# Nanobody edits against an OriC-binding nucleoid-associated protein

Target, the OriC-binding nucleoid-associated protein from Erwiniaceae: MTVHDYLLKFRKVSSLDSLERLFDHLNYSLTDEQDIINMYRAADHRRAELVSGGRLFDLGQVPKSVWHYVV

Starting nanobody, numbered sequentially along the chain: DVQLVESGGGLVNPGGSLRLSCAASGRLSNIGVMGWFRQAPGKEREFVVAIFWYGGTVDAVSLEGRFTISRDNAKNTVYLQINSLRPEDTAVYYCASKSPRFVPSSNIEARFDYWGQGTLVTVSS

Predicted complex (target, then binder):
Amino acid sequence: MTVHDYLLKFRKVSSLDSLERLFDHLNYSLTDEQDIINMYRAADHRRAELVSGGRLFDLGQVPKSVWHYVV
Amino acid sequence: DVQLVESGGGLVNPGGSLRLSCAASGRLSNIGVMGWFRQAPGKEREFVVAIFWYGGTVDAVSLEGRFTISRDNAKNTVYLQINSLRPEDTAVYYCASKSPRFVPSSNIEARFDYWGQGTLVTVSS
Repeated sequence: MTVHDYLLKFRKVSSLDSLERLFDHLNYSLTDEQDIINMYRAADHRRAELVSGGRLFDLGQVPKSVWHYVV
Repeated sequence: DVQLVESGGGLVNPGGSLRLSCAASGRLSNIGVMGWFRQAPGKEREFVVAIFWYGGTVDAVSLEGRFTISRDNAKNTVYLQINSLRPEDTAVYYCASKSPRFVPSSNIEARFDYWGQGTLVTVSS
């Protein structure tokens, strides 16, 4: 699955708690390295959206200043 | 479970450069982000830069891009390149790591689980 595919899955939840539960499930169940990398990138992107009041950003368009809240 | 060992600190002249290293060992599956913090005399420890497992980086806005993080996954090591050193860069530099799972906190330092012992960088005044 692509980064965008995982982002759509994460966009079905609206809280950090719900997102981290879905993240934990995927992190436990995924075995393919590229799927894991894509999932991790999508999770960080969705975390950035949620800490920005739920604002949606296209991939690659999260402002640099937002990443400090995600790390 | 994770052990972090910094090296490369020392005395440098203003305008010089220095490269710090941080080697990780132990339970590497607990590492999602590695980064660098620093603590100057009489100040709180502050965030410098971090690198995500997949290669993305985040730096502190106030540091003007003079600090560059990189990683060597084969050696489980991250590096901090410090350029154009100034006397105010004098500090103990700490390597730190956190799991891939996000922990919400307004204090970025509190999100990191494992810490190295620190390496002293002194820039002559």

All structures and binding effects described here are computed predictions that experiments would have to confirm.

## The CDR3 and CDR2 loops

Round 1 applied p.Pro100Asp to the starting nanobody, replacing a CDR3 proline that rested against target Phe23 and Tyr40. The modelled interface deteriorated. Asp100 retained only Phe23, and although binder Leu28 and Ile31 picked up contacts, the CDR2 loop lost some of its own. A charged side chain probably suited these aromatic neighbours less well than proline, which may also have stiffened the loop.

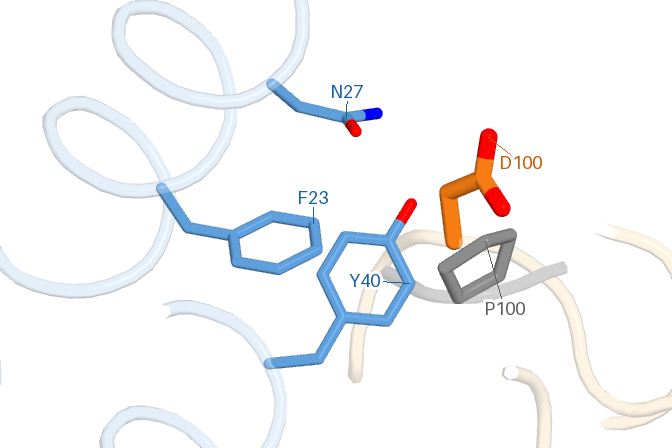
The p.Pro100Asp edit near target Phe23, Asn27 and Tyr40, with the old side chain gray, the new one orange and target residues blue. In every panel, a dashed line is a polar contact in that particular model; the text goes by what most predictions agree on, which may be fewer bonds.

Round 2 combined p.Tyr54Phe and p.Arg101Glu. In CDR2, Tyr54 had contacted target Tyr40, Arg41 and Asp44, hydrogen bonding to the last; in CDR3, Arg101 had lain against target Phe23 and formed a salt bridge with Asp24. The pair scored below the start. Phe54 touched target Arg41 and Trp67 but had no hydroxyl to offer Asp44, while Glu101 brought a negative charge close to Asp24. Either change could have been responsible.

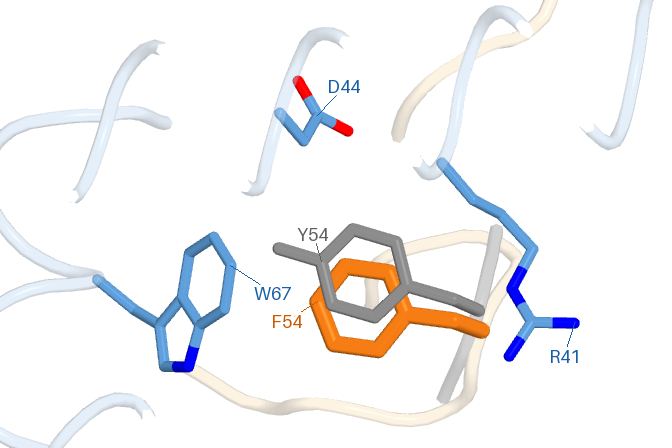
The p.Tyr54Phe edit near target Arg41, Asp44 and Trp67, with the old binder overlaid on the new pose.

Round 3 tested p.Phe112Leu at a CDR3 residue that only grazed target Val71. The variant was a poorer predicted binder, and it could not be placed reliably on the target. So marginal a contact did not explain the loss; the ring may instead have supported the loop's shape.

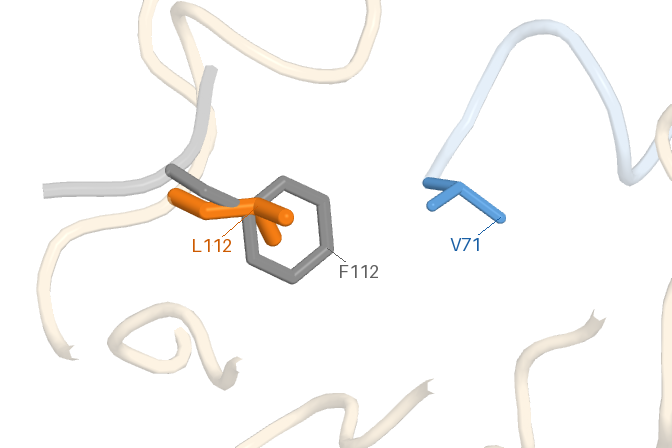
The p.Phe112Leu edit beside target Val71.

In round 4, p.Arg101Gly removed the side chain that met target Phe23 and paired with Asp24. Predicted affinity was essentially unchanged, and the starting design remained the current lead. Gly101 made only faint contact with target Glu20, Phe23 and Arg47. The salt bridge thus appeared dispensable, perhaps because pairing the charges barely repaid the cost of taking them out of water.

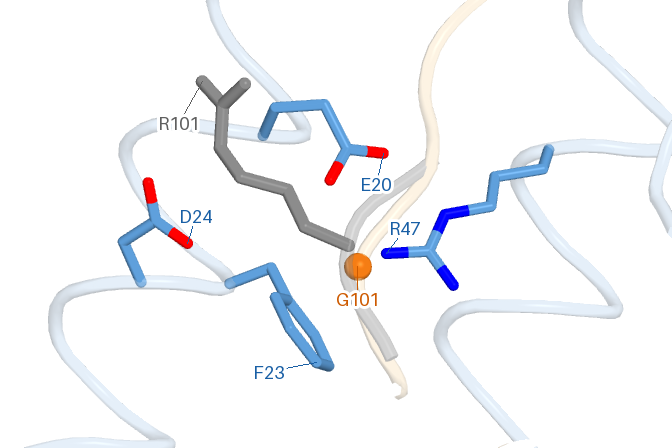
The p.Arg101Gly edit near target Glu20, Phe23, Asp24 and Arg47.

Round 5 introduced p.Asn107Asp at a CDR3 position with no persistent target contact. Predicted affinity rose, and this variant became the current lead. Asp107 likewise stayed clear of the target, so direct contacts offered no explanation. An effect on loop conformation or overall charge was possible.

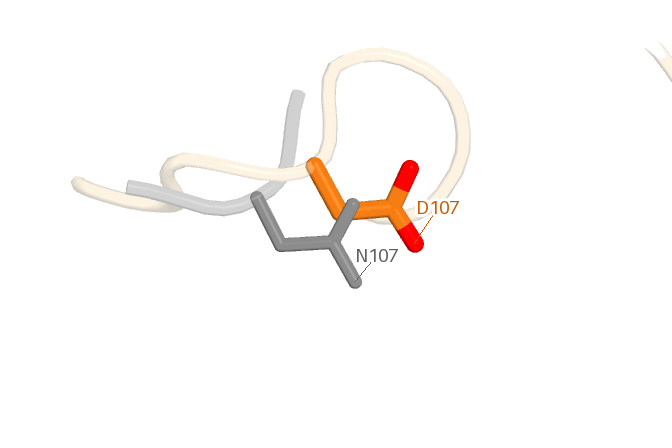
The p.Asn107Asp edit, with no target residue near enough to be drawn.

## CDR3 position 102

Round 6 made the edit p.Phe102Tyr. Binder Phe102 sat among target Leu16, Glu20, Arg47, Val51 and Val70, and its backbone hydrogen bonded to Glu20. The variant scored about level with the current lead and was not retained. Tyr102 kept Leu16, Glu20, Arg47 and the backbone bond, though not the two valines, suggesting that either aromatic ring could serve here.

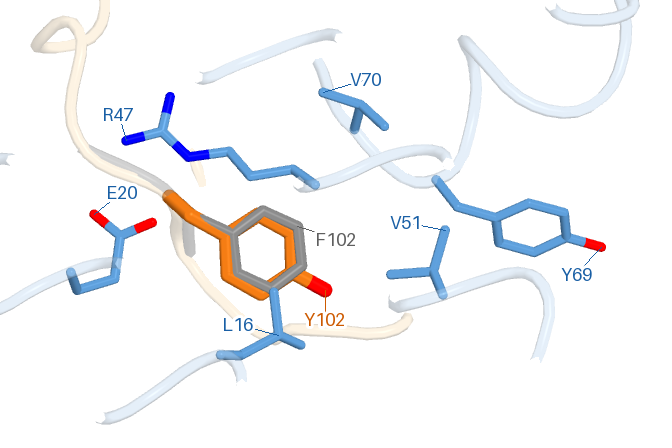
The p.Phe102Tyr edit among target Leu16, Glu20, Arg47, Val51 and Val70.

Round 7 replaced the same phenylalanine with a small polar residue, p.Phe102Thr. Predicted affinity fell. Thr102 touched and hydrogen bonded to target Arg47 but lost the other partners, including the backbone bond to Glu20. The new polar interaction apparently could not replace the surface that the ring had covered.

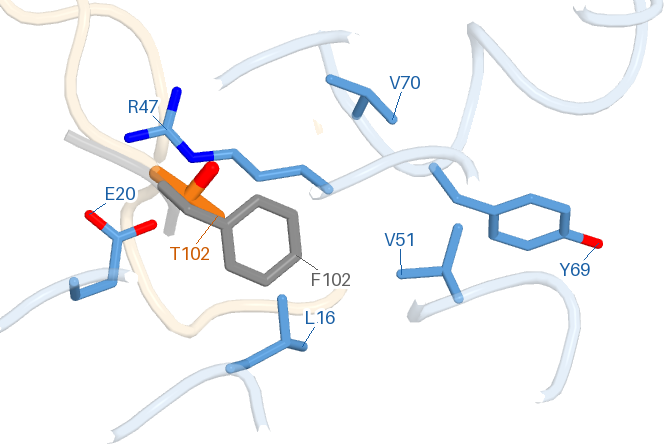
The p.Phe102Thr edit among target Leu16, Glu20, Arg47, Val51 and Val70.

In round 8, p.Phe102Glu put a negative charge in place of that ring, between target Glu20 and Arg47. The modelled interface deteriorated sharply. Glu102 formed a salt bridge with Arg47 but also lay close to the like-charged Glu20. The pose shifted, and binder Tyr54 lost target Tyr40 and Asp44. Repulsion and the loss of hydrophobic contact probably outweighed the new ion pair.

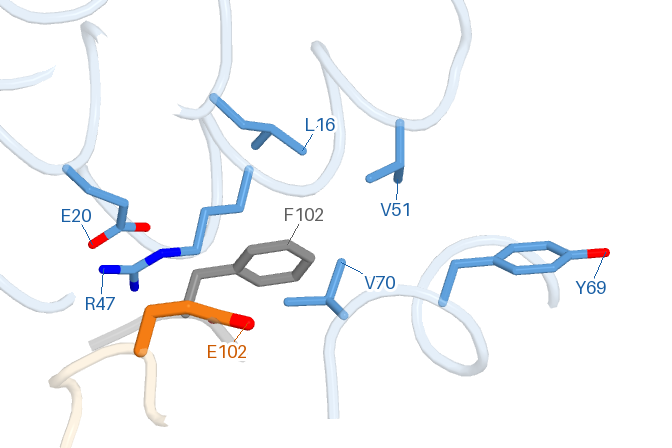
The p.Phe102Glu edit among target Leu16, Glu20, Arg47, Val51 and Val70.

## CDR2 positions 58 and 54

Round 9 tested p.Val58Gln, where the binder's valine had leaned on target Trp67 and His68. The variant scored above the current lead and replaced it, carrying Asp107 along. Gln58 itself only brushed target Lys64 and Trp67. Nearby, binder Phe52 gained target Trp67 and Val70, while Tyr54 gained Ile37 and lost Asp44 and its packing against Arg41. Any benefit may have come from this resettling of CDR2, although the mixed changes gave no clear cause.

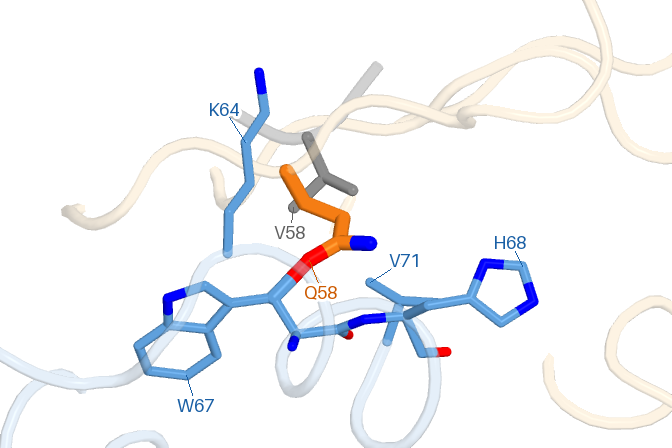
The p.Val58Gln edit near target Lys64, Trp67, His68 and Val71.

Round 10 applied p.Tyr54Trp. In the current lead, binder Tyr54 touched target Ile37 and Tyr40 and made a backbone hydrogen bond to Arg41. The modelled interface improved, and Trp54 was carried forward. It spanned target Tyr40, Arg41, Asp44 and Trp67 and restored a hydrogen bond to Asp44. Binder Trp53 also gained target Tyr40, and Gln58 bonded to the backbone of target Lys64. The indole probably suited this site by combining a broad aromatic face with a hydrogen-bond donor.

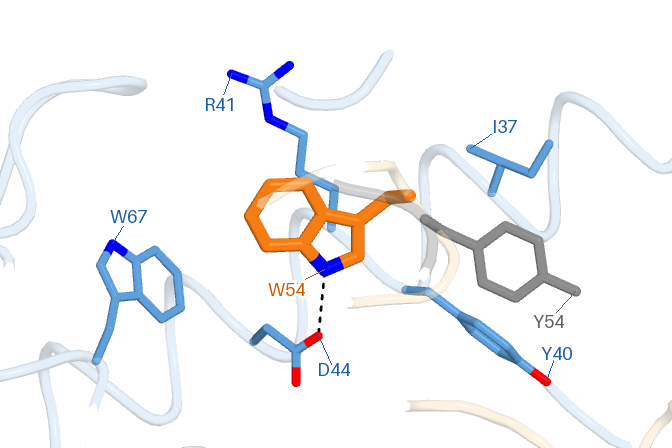
The p.Tyr54Trp edit among target Ile37, Tyr40, Arg41, Asp44 and Trp67.

## Around target Arg47 and Val71

Round 11 paired p.Val33Ala with p.Phe102Tyr. Val33, in CDR1, had been in slight contact with target Val71, while Phe102 lay against target Leu16, Glu20, Arg47 and Val51. Predicted affinity hardly moved, so neither edit was kept. Tyr102 reproduced the phenylalanine's contacts, including its backbone bond. Ala33 made no lasting contact, and binder Gln58 and Phe112 also lost Val71, apparently at little net cost.

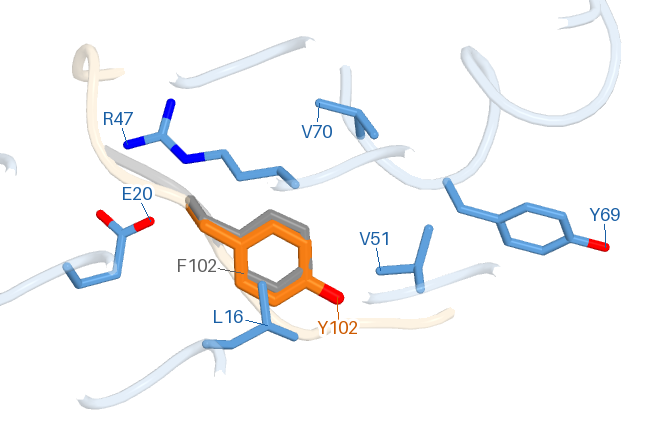
The p.Phe102Tyr edit of round 11 among target Leu16, Glu20, Arg47 and Val51.

Round 12 combined p.Gln58Val with p.Phe102Tyr. Binder Gln58 had by then come to touch target Trp67, His68 and Val71 alongside its bond to the Lys64 backbone, and Phe102 sat as before. The double variant was a better predicted binder and became the current lead. Val58 returned to Trp67 and His68, Tyr102 preserved the ring's contacts, and binder Val33 settled against Val71 as Phe112 left it. The earlier neutral results with Tyr102 hinted that valine helped once Trp54 was present, but neither edit was tested alone in this background.

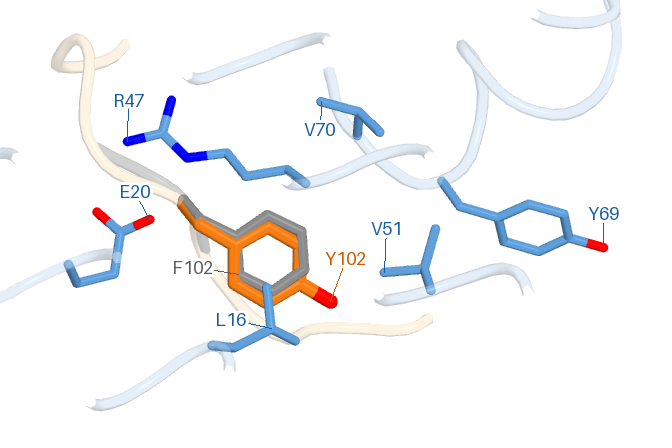
The p.Phe102Tyr edit of round 12 among target Leu16, Glu20, Arg47 and Val51.

In round 13, p.Tyr102Leu replaced the ring that contacted target Leu16, Glu20, Arg47 and Val51 with a branched aliphatic group. The variant scored below the current lead. Leu102 kept Leu16 and the backbone bond to Glu20 and reached target Val70, but no longer met Arg47 or Val51. Hydrophobicity alone seemed insufficient, perhaps because a flat ring lies better against arginine.

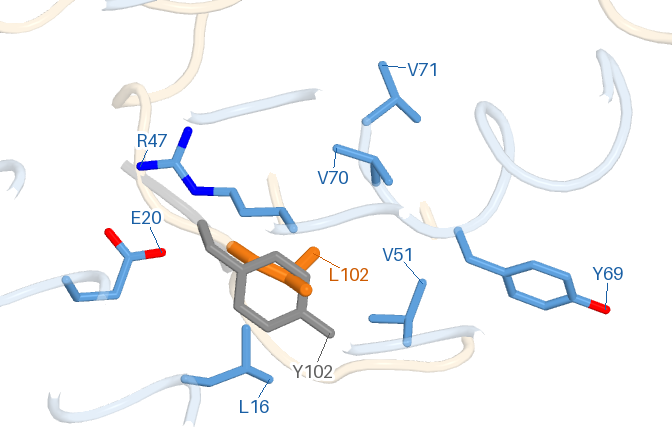
The p.Tyr102Leu edit among target Leu16, Glu20, Arg47, Val51 and Val70.

Round 14 enlarged the CDR1 residue touching target Val71 through p.Val33Trp. Predicted affinity fell steeply. Trp33 still contacted Val71, but binder Phe52 lost both Val70 and Val71. The bulky indole probably crowded its neighbour away from the target, consistent with the apparent tolerance of alanine in round 11.

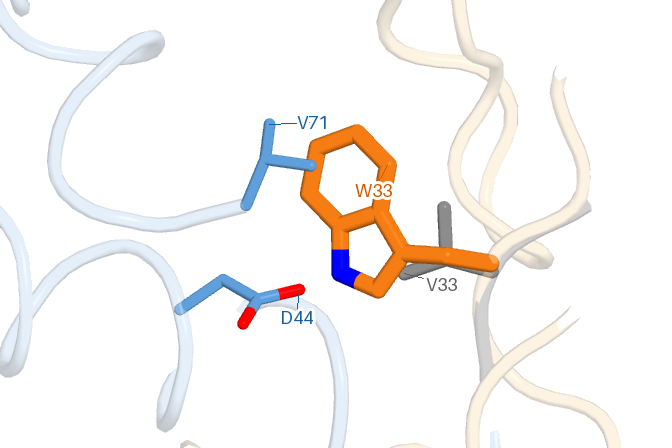
The p.Val33Trp edit near target Asp44 and Val71.

Round 15 tried p.Tyr102Met, exchanging the ring beside target Leu16, Glu20, Arg47 and Val51 for a flexible chain. The result was a poorer predicted binder. Met102 reached Leu16, Arg47 and Val51 but lost Glu20, including the backbone hydrogen bond. Together with the other substitutions here, this suggested that a rigid aromatic ring best engaged the whole site at once.

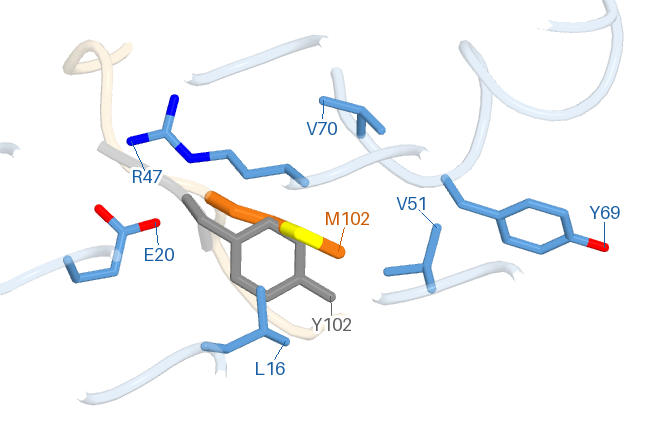
The p.Tyr102Met edit among target Leu16, Glu20, Arg47 and Val51.

Round 16 applied p.Phe52Ile to a CDR2 residue in contact with target Asp44, Trp67, Val70 and Val71. The variant scored far below the current lead. Ile52 kept the hydrophobic partners but lost Asp44. Elsewhere in the binder, Trp54 lost its hydrogen bond to Asp44, Trp53 lost Tyr40 and Val33 lost Val71, although Arg111 gained packing there. The phenyl ring had probably helped to position its neighbours as well as filling its own site.

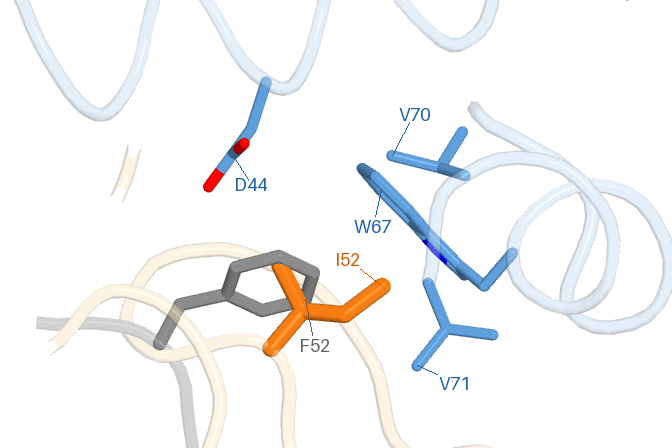
The p.Phe52Ile edit among target Asp44, Trp67, Val70 and Val71.

## The complete interface

The best design was the round 12 variant, which differed from the start by p.Tyr54Trp, p.Phe102Tyr and p.Asn107Asp. It was a far better predicted binder than the starting nanobody, and its interface was modelled with confidence.

Final nanobody: DVQLVESGGGLVNPGGSLRLSCAASGRLSNIGVMGWFRQAPGKEREFVVAIFWWGGTVDAVSLEGRFTISRDNAKNTVYLQINSLRPEDTAVYYCASKSPRYVPSSDIEARFDYWGQGTLVTVSS

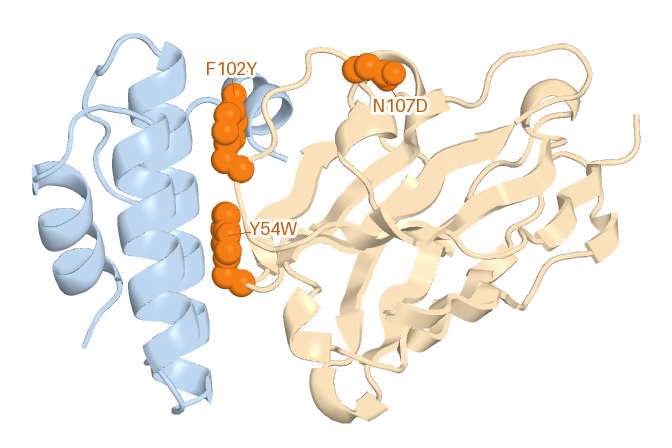
The final complex, with the target pale blue, the binder pale orange and the side chains that differ from the start as orange spheres.

The predictions favored aromatic side chains at two sites on this largely helical surface. In CDR2, these were Phe52 against target Trp67, Val70 and Val71, and Trp54 across target Tyr40 and Arg41 with a hydrogen bond to Asp44. In CDR3, they were tyrosine or phenylalanine at position 102, among target Leu16, Glu20, Arg47 and Val51.

Around these sites, the models favored Pro100 against target Phe23 and Tyr40, a small residue at position 33, and Val58 in combination with Trp54 and Tyr102. Asp107 and Phe112 were preferred for reasons that contacts did not reveal. Binder Asp59 paired with target Lys64, Arg111 bonded to the backbone of target His68 and Val71, and Trp53, Lys98 and Ile108 added packing, but none of these was varied.

The predictions argued against non-aromatic replacements at binder positions 52 and 102, against bulk at 33, and against acidic side chains at 100 and 102, and possibly at 101 beside target Asp24. Salt bridges were a poor guide, since removing one at position 101 changed little and adding one at 102 accompanied a large predicted loss. What the models rewarded most consistently was a well-fitted ring that left neighbouring contacts intact.